User: One asparagine, in a loop of the target, meets side chains from both helices of this minibinder. The target is a plasmid stabilization system protein from Nitrososphaerota.

Target sequence: MDVVGDKRDFNPVYEGLSDGPIKNVVKEIIKALKDDSIVGEHIRRNQIPQYYIQRHNIQILYRVALPQQWRLIYTFHTFNEGEKPKALLLELMNHDKYNKRFGYFKKASS

Starting binder: MRKLTPEELDREQQRAANAFKRVIRRILQRMARRGEITEAQAEDLENSAVIAFAMALGMFDPL

Structure prediction before any mutation:
Amino acid sequence: MDVVGDKRDFNPVYEGLSDGPIKNVVKEIIKALKDDSIVGEHIRRNQIPQYYIQRHNIQILYRVALPQQWRLIYTFHTFNEGEKPKALLLELMNHDKYNKRFGYFKKASS
Amino acid sequence: MRKLTPEELDREQQRAANAFKRVIRRILQRMARRGEITEAQAEDLENSAVIAFAMALGMFDPL
């Protein structure tokens, strides 16, 4: 399937990675998606962070664990019936940003 | 006149996408209230339209 990257949350982070295990795994994920292979874990709709819903109306979310506790977040969408979906790489982030994005602990202060 | 930073451009693109979403949602909800489509169909069509609009705005690059 065609693979595209979010110009804010994916491309600059990916292009800014040096060669190494994180970048190599992301390259393999892109290759697998282009070969029509679904990778990672499906996130249930009620667990999708509002950020992705508000940014792109996302209803299907996948999460891939990467080396060093990094995460790749992606979705796929079928634009035309009978055609292959496109894979949309939404965000690439380190452990701390991932926890904040997914709300694994919430700030209670003001 | 200065060029927009990438973040400023994304903010303008997101603003445009949000405006489009409000318009298309109103149209689709009206169709659903009239029984022309189901509520589930209206939600699916809205999601498809919003994603397609973000693609047309250039918020994604081919890899």

How do they fit together?

Reply: That residue is the target's Asn57. The binder's first helix also reaches the target's Arg8 and Arg55, its second lies against His77 and Phe79, and its tail pairs with the target strand around Val3 to Gly5. All structures and binding effects here come from computer prediction, not laboratory measurement. Each variant is compared with the template, the best design so far.

User: The binder's loop residue Met59 packs against the target's His56 and shares a backbone hydrogen bond with Lys7. What does p.Met59Leu do?

Reply: It is expected to reduce affinity sharply, and no reliable binding arrangement emerges. Branched leucine may fit poorly where flexible methionine lies.

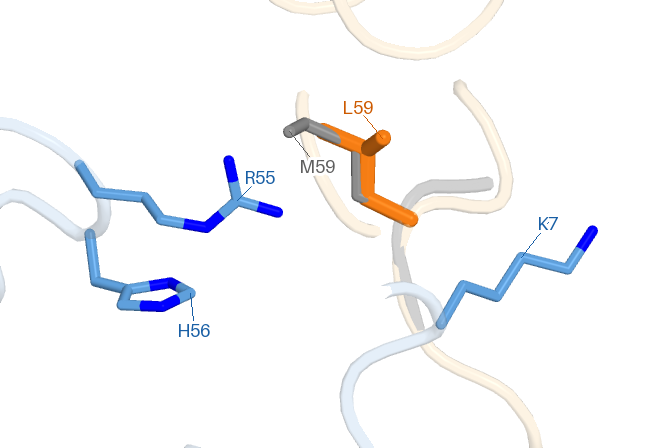
The binder's p.Met59Leu near target Lys7, Arg55 and His56, with the old side chain gray, the new orange and target residues blue. Dashes in these pictures mark polar contacts in a single prediction; the description keeps to bonds found in a majority of the models.

User: In the binder's strand, Phe60 nestles among the target's Val4, Gly5, Asp6, His56, Leu88 and Leu90, while Asp61 bonds to Gly5 and Asn11. What about p.Met59Arg + p.Phe60Ser + p.Asp61Asn?

Reply: A large reduction in affinity is expected, with the binder's placement uncertain. Serine would leave the ring's pocket largely empty, though any of these replacements could contribute.

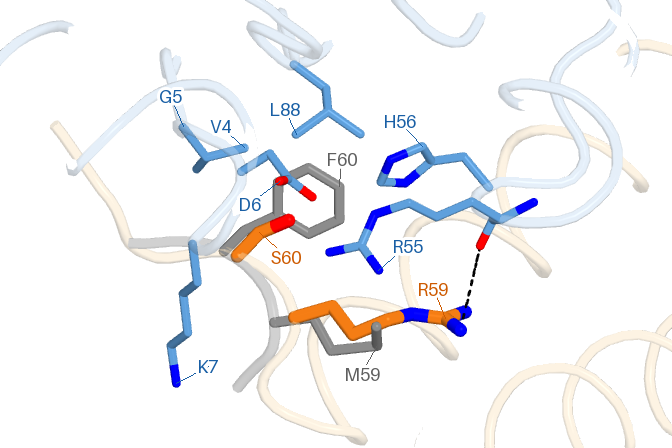
Replacements p.Phe60Ser and p.Met59Arg near target Val4, Lys7, His56 and Leu88.

User: Ile51, on the second helix, rests on the target's His77 and Phe79. How does p.Ile51Ser + p.Phe60Leu fare?

Reply: It is expected to reduce affinity greatly, leaving no dependable model of the complex. Both side chains shrink, probably costing hydrophobic burial.

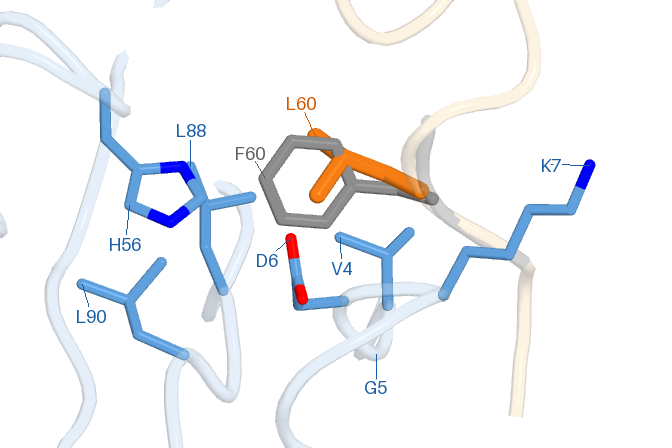
Replacement p.Phe60Leu among target Val4, His56, Leu88 and Leu90.

User: The binder's Gln14, on the first helix, hydrogen-bonds to the target's Arg55, and Ala54, on the second, grazes His56. And p.Gln14Tyr + p.Ala54Leu?

Reply: Affinity is expected to fall steeply, and the docking is unresolved. The added bulk might crowd this stretch of the target.

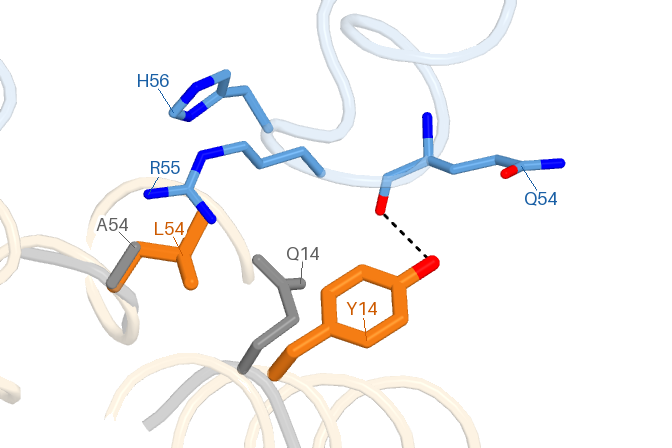
Replacements p.Gln14Tyr and p.Ala54Leu beside target Gln54, Arg55 and His56.

User: Pro62, in the binder's strand, only brushes the target's Val3 and Val4. What happens with p.Pro62Ser?

Reply: This is expected to enhance affinity, and the variant becomes the template. Serine touches those valines just as lightly, so contacts do not explain the gain. Removing proline's ring may let the backbone adopt a better strand shape.

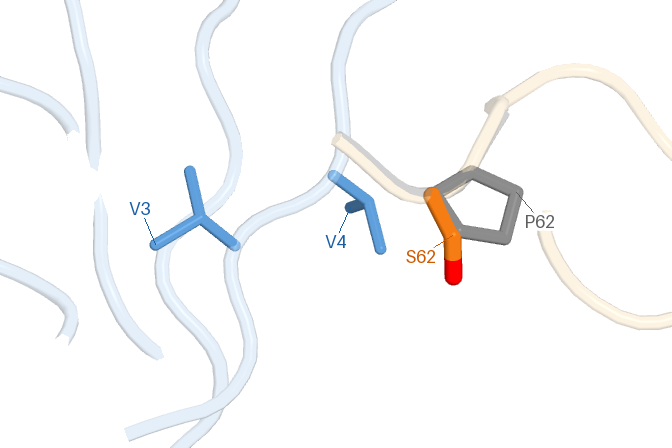
Replacement p.Pro62Ser beside target Val3 and Val4.

User: Asp10, on the first helix, forms salt bridges with the target's Arg8 and Arg55. What of p.Asp10Tyr + p.Ser62Leu?

Reply: The pair is expected to reduce affinity severely, with no trustworthy placement. Tyrosine cannot supply the negative charge those arginines presumably favor, though leucine's share is unknown.

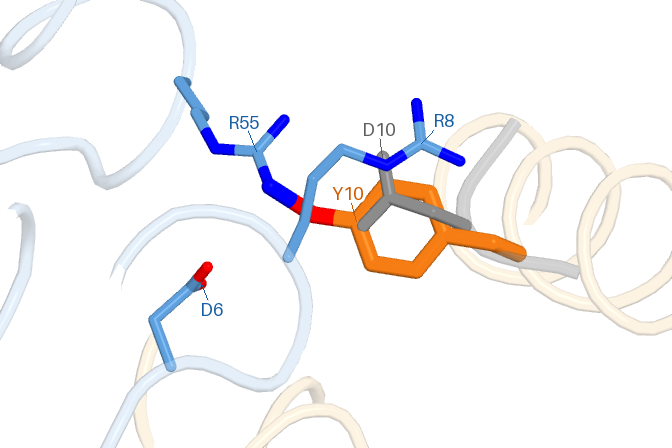
Replacement p.Asp10Tyr near target Asp6, Arg8 and Arg55.

User: Lys21, also on the first helix, hydrogen-bonds to the target's Asn57. How about p.Lys21Leu + p.Ile51Leu, which also alters the contact with His77 and Phe79?

Reply: Again a large reduction in affinity is expected, and no convincing complex forms. Leucine cannot make lysine's hydrogen bond, and it branches differently from isoleucine; either could matter.

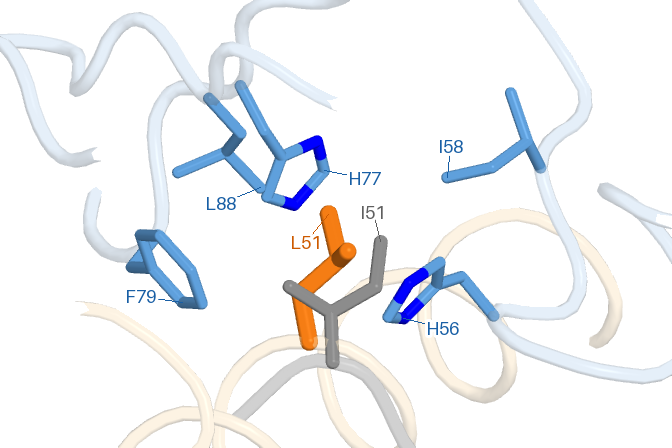
Replacement p.Ile51Leu near target His77, Phe79 and Leu88.

User: Glu46, on the second helix, also bonds to the target's Asn57. What does p.Glu46Ala + p.Met59Leu give?

Reply: It is expected to reduce affinity heavily. Ala46 has no lasting contact, and Leu59 keeps the backbone bond to the target's Lys7 but leaves His56. The binder's Asn47 also loses its bond to Asn57, suggesting a loosened polar network.

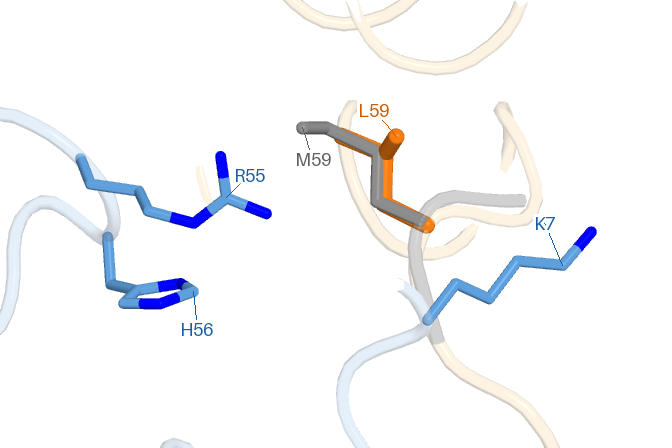
Replacement p.Met59Leu beside target Lys7, Arg55 and His56.

User: And p.Ile51Gln alone, where isoleucine lies against the target's His77 and Phe79?

Reply: Affinity is expected to drop a long way. Glutamine gains hydrogen bonds to the target's His77 and the backbone of His56 and Asn57, but gives up Phe79, while the binder's Val50 and Met59 slip off His56. The new bonds apparently cannot repay the lost nonpolar packing.

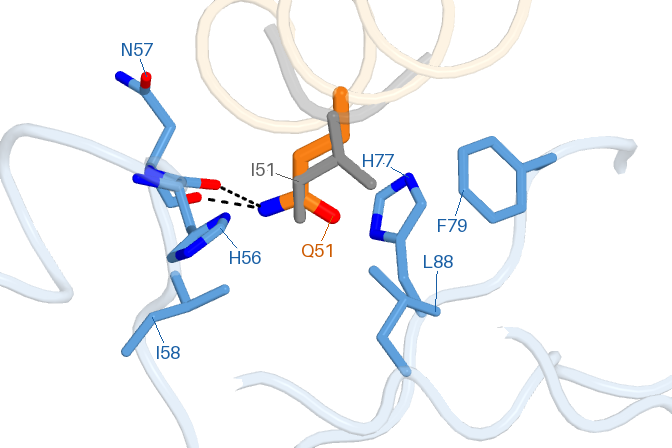
Replacement p.Ile51Gln among target His56, Asn57, His77 and Phe79.

User: What about p.Asp10Arg + p.Lys21His + p.Met59Thr, at positions touching the target's arginines, Asn57 and His56 respectively?

Reply: Together they are expected to reduce affinity drastically, and the binder finds no credible position. Placing arginine opposite arginines invites repulsion, one plausible cause among several.

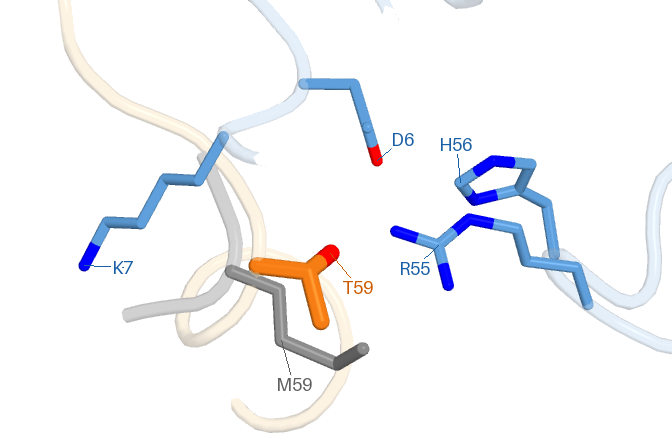
Replacement p.Met59Thr near target Asp6, Lys7, Arg55 and His56.

User: The binder's terminal Leu63 pairs its backbone with the target's Val3 and packs against residues including Phe10 and Ile30. How does p.Phe60Tyr + p.Asp61Glu + p.Leu63Ala compare?

Reply: Affinity is expected to stay about the same, so the template stands. Tyr60 keeps most of the pocket contacts and hydrogen-bonds to the target's His56. Glu61 retains aspartate's bonds but approaches the target's like-charged Glu15, and Ala63 keeps its backbone bonds while losing Phe10. Gains and losses may cancel.

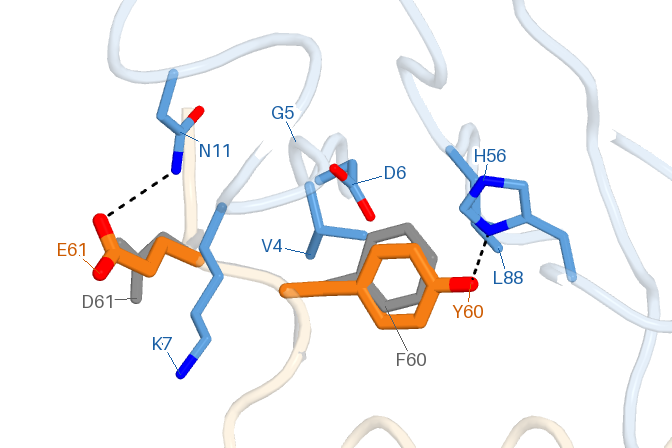
Replacements p.Phe60Tyr and p.Asp61Glu near target Gly5, Lys7, Asn11 and His56.

User: And p.Glu46Tyr + p.Phe60Ser + p.Leu63Phe, changing a partner of the target's Asn57, the pocket ring and the terminal residue?

Reply: A major reduction in affinity is expected, without a reliable bound structure. Every variant so far lacking an aromatic ring at binder position 60 fares badly, although each carries other replacements.

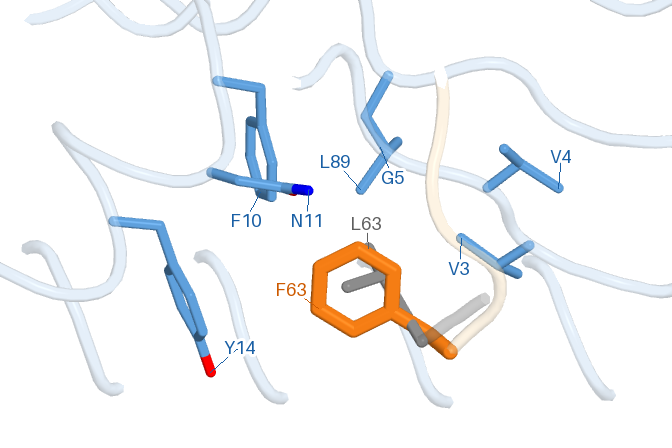
Replacement p.Leu63Phe near target Val3, Phe10, Asn11 and Tyr14.

User: What about p.Asp61Glu + p.Leu63Phe, where the old residues touch the target's Lys7 and Asn11, and Phe10 and Ile30, respectively?

Reply: This variant is expected to enhance affinity and becomes the template. Glu61 preserves aspartate's contacts, while Phe63 keeps the target's Phe10 and Ile30 and now reaches Asn11 and Tyr14. Broader aromatic packing is a likely reason, but neither replacement is tested alone.

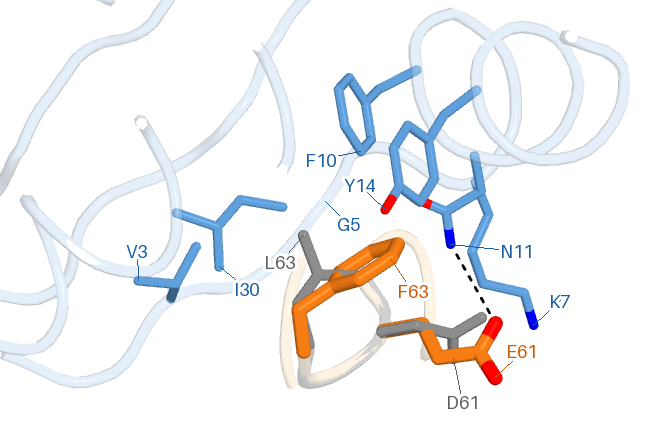
Replacements p.Leu63Phe and p.Asp61Glu near target Lys7, Phe10, Asn11, Tyr14 and Ile30.

User: Asn18, on the first helix, skims the target's Gln54, and Glu61 bonds to Asn11. What follows from p.Asn18Asp + p.Met59Phe + p.Glu61Ile?

Reply: It is expected to reduce affinity substantially. Asp18 makes no persistent contact, Phe59 leans on the target's Lys7 rather than His56, and Ile61 cannot hydrogen-bond to Asn11. The binder's Asp10 and Gln14 also lose their bonds to Arg55, hinting that the first helix shifts.

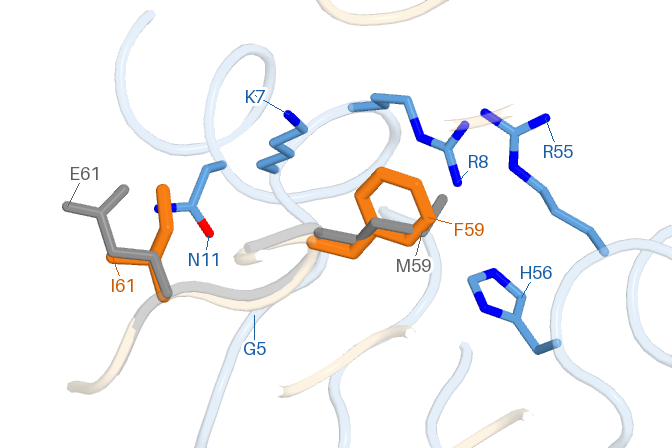
Replacements p.Glu61Ile and p.Met59Phe near target Lys7, Asn11, Arg55 and His56.

User: How about p.Gln14Pro + p.Glu46Asp + p.Glu61Gln, whose old side chains bond to the target's Arg55, Asn57 and Asn11?

Reply: Affinity is expected to decline sharply, and the binding mode is unclear. Proline may disrupt the first helix, and shorter aspartate may not reach Asn57.

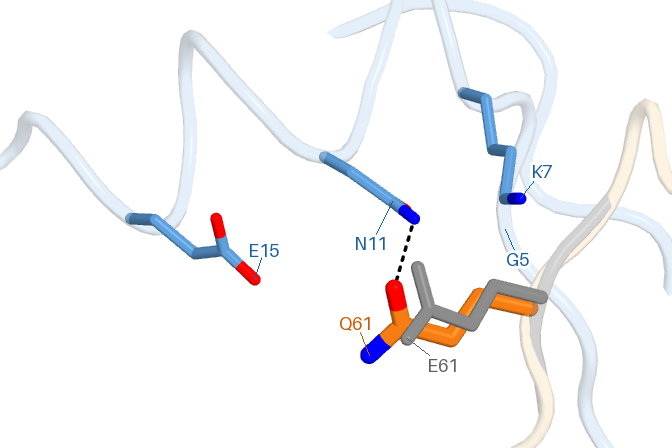
Replacement p.Glu61Gln near target Gly5, Lys7, Asn11 and Glu15.

User: Asn47, on the second helix, bonds to the target's Asn57 and touches Gln59. What does p.Gln14Met + p.Asn47Thr + p.Ala54Gln do, given Gln14's bonds to Arg55 and Ala54's faint contact with His56?

Reply: It is expected to enhance affinity and is carried forward. Thr47 bonds to both backbone and side chain of the target's Asn57, and to Gln59. Met14 only packs against Arg55, but the binder's new Gln54 bonds to that arginine's backbone and to His56. This richer network may outweigh some lost packing nearby, though no single replacement can be credited.

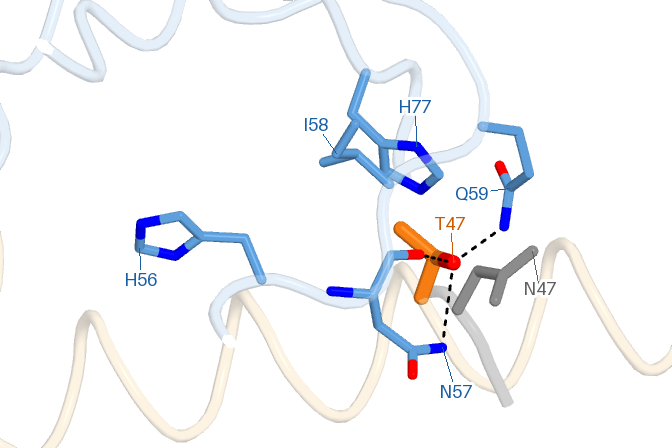
Replacement p.Asn47Thr near target Asn57, Gln59 and His77.

User: Which design is best overall, and what does this target want?

Reply: That last variant, with p.Gln14Met + p.Asn47Thr + p.Ala54Gln + p.Asp61Glu + p.Pro62Ser + p.Leu63Phe relative to the start. It is expected to enhance affinity greatly, and its interface is confidently modelled.

Final binder: MRKLTPEELDREQMRAANAFKRVIRRILQRMARRGEITEAQAEDLETSAVIAFQMALGMFESF

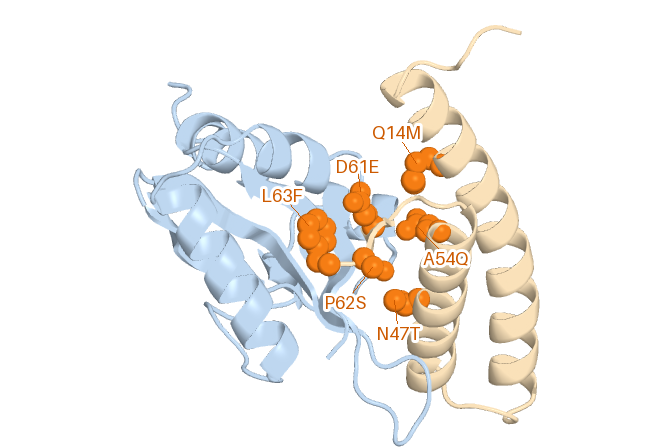
The final complex, with the target pale blue, the binder pale orange and side chains differing from the start as orange spheres.

The predictions favor a binder tail that pairs its backbone with the target's Val3, Gly5 and Lys7. Along it they prefer methionine at 59, an aromatic ring at 60 between the target's Val4, His56 and Leu88, an acid at 61 bonding to Asn11, serine over proline at 62, and probably phenylalanine at 63 against Phe10 and Tyr14.

On the binder's helices, they favor nonpolar Ile51 against the target's Phe79, Asp10 facing Arg8 and Arg55, and hydrogen-bonding side chains at 21, 46, 47 and 54 around the target's Arg55 to Gln59, with methionine accommodated at 14.

The clearest things to avoid are leucine at binder position 59 and glutamine at 51, each unfavorable alone. Losing the ring at 60, the charge at 10 or the bonds to the target's Asn57 also looks costly, although that evidence comes from combined replacements.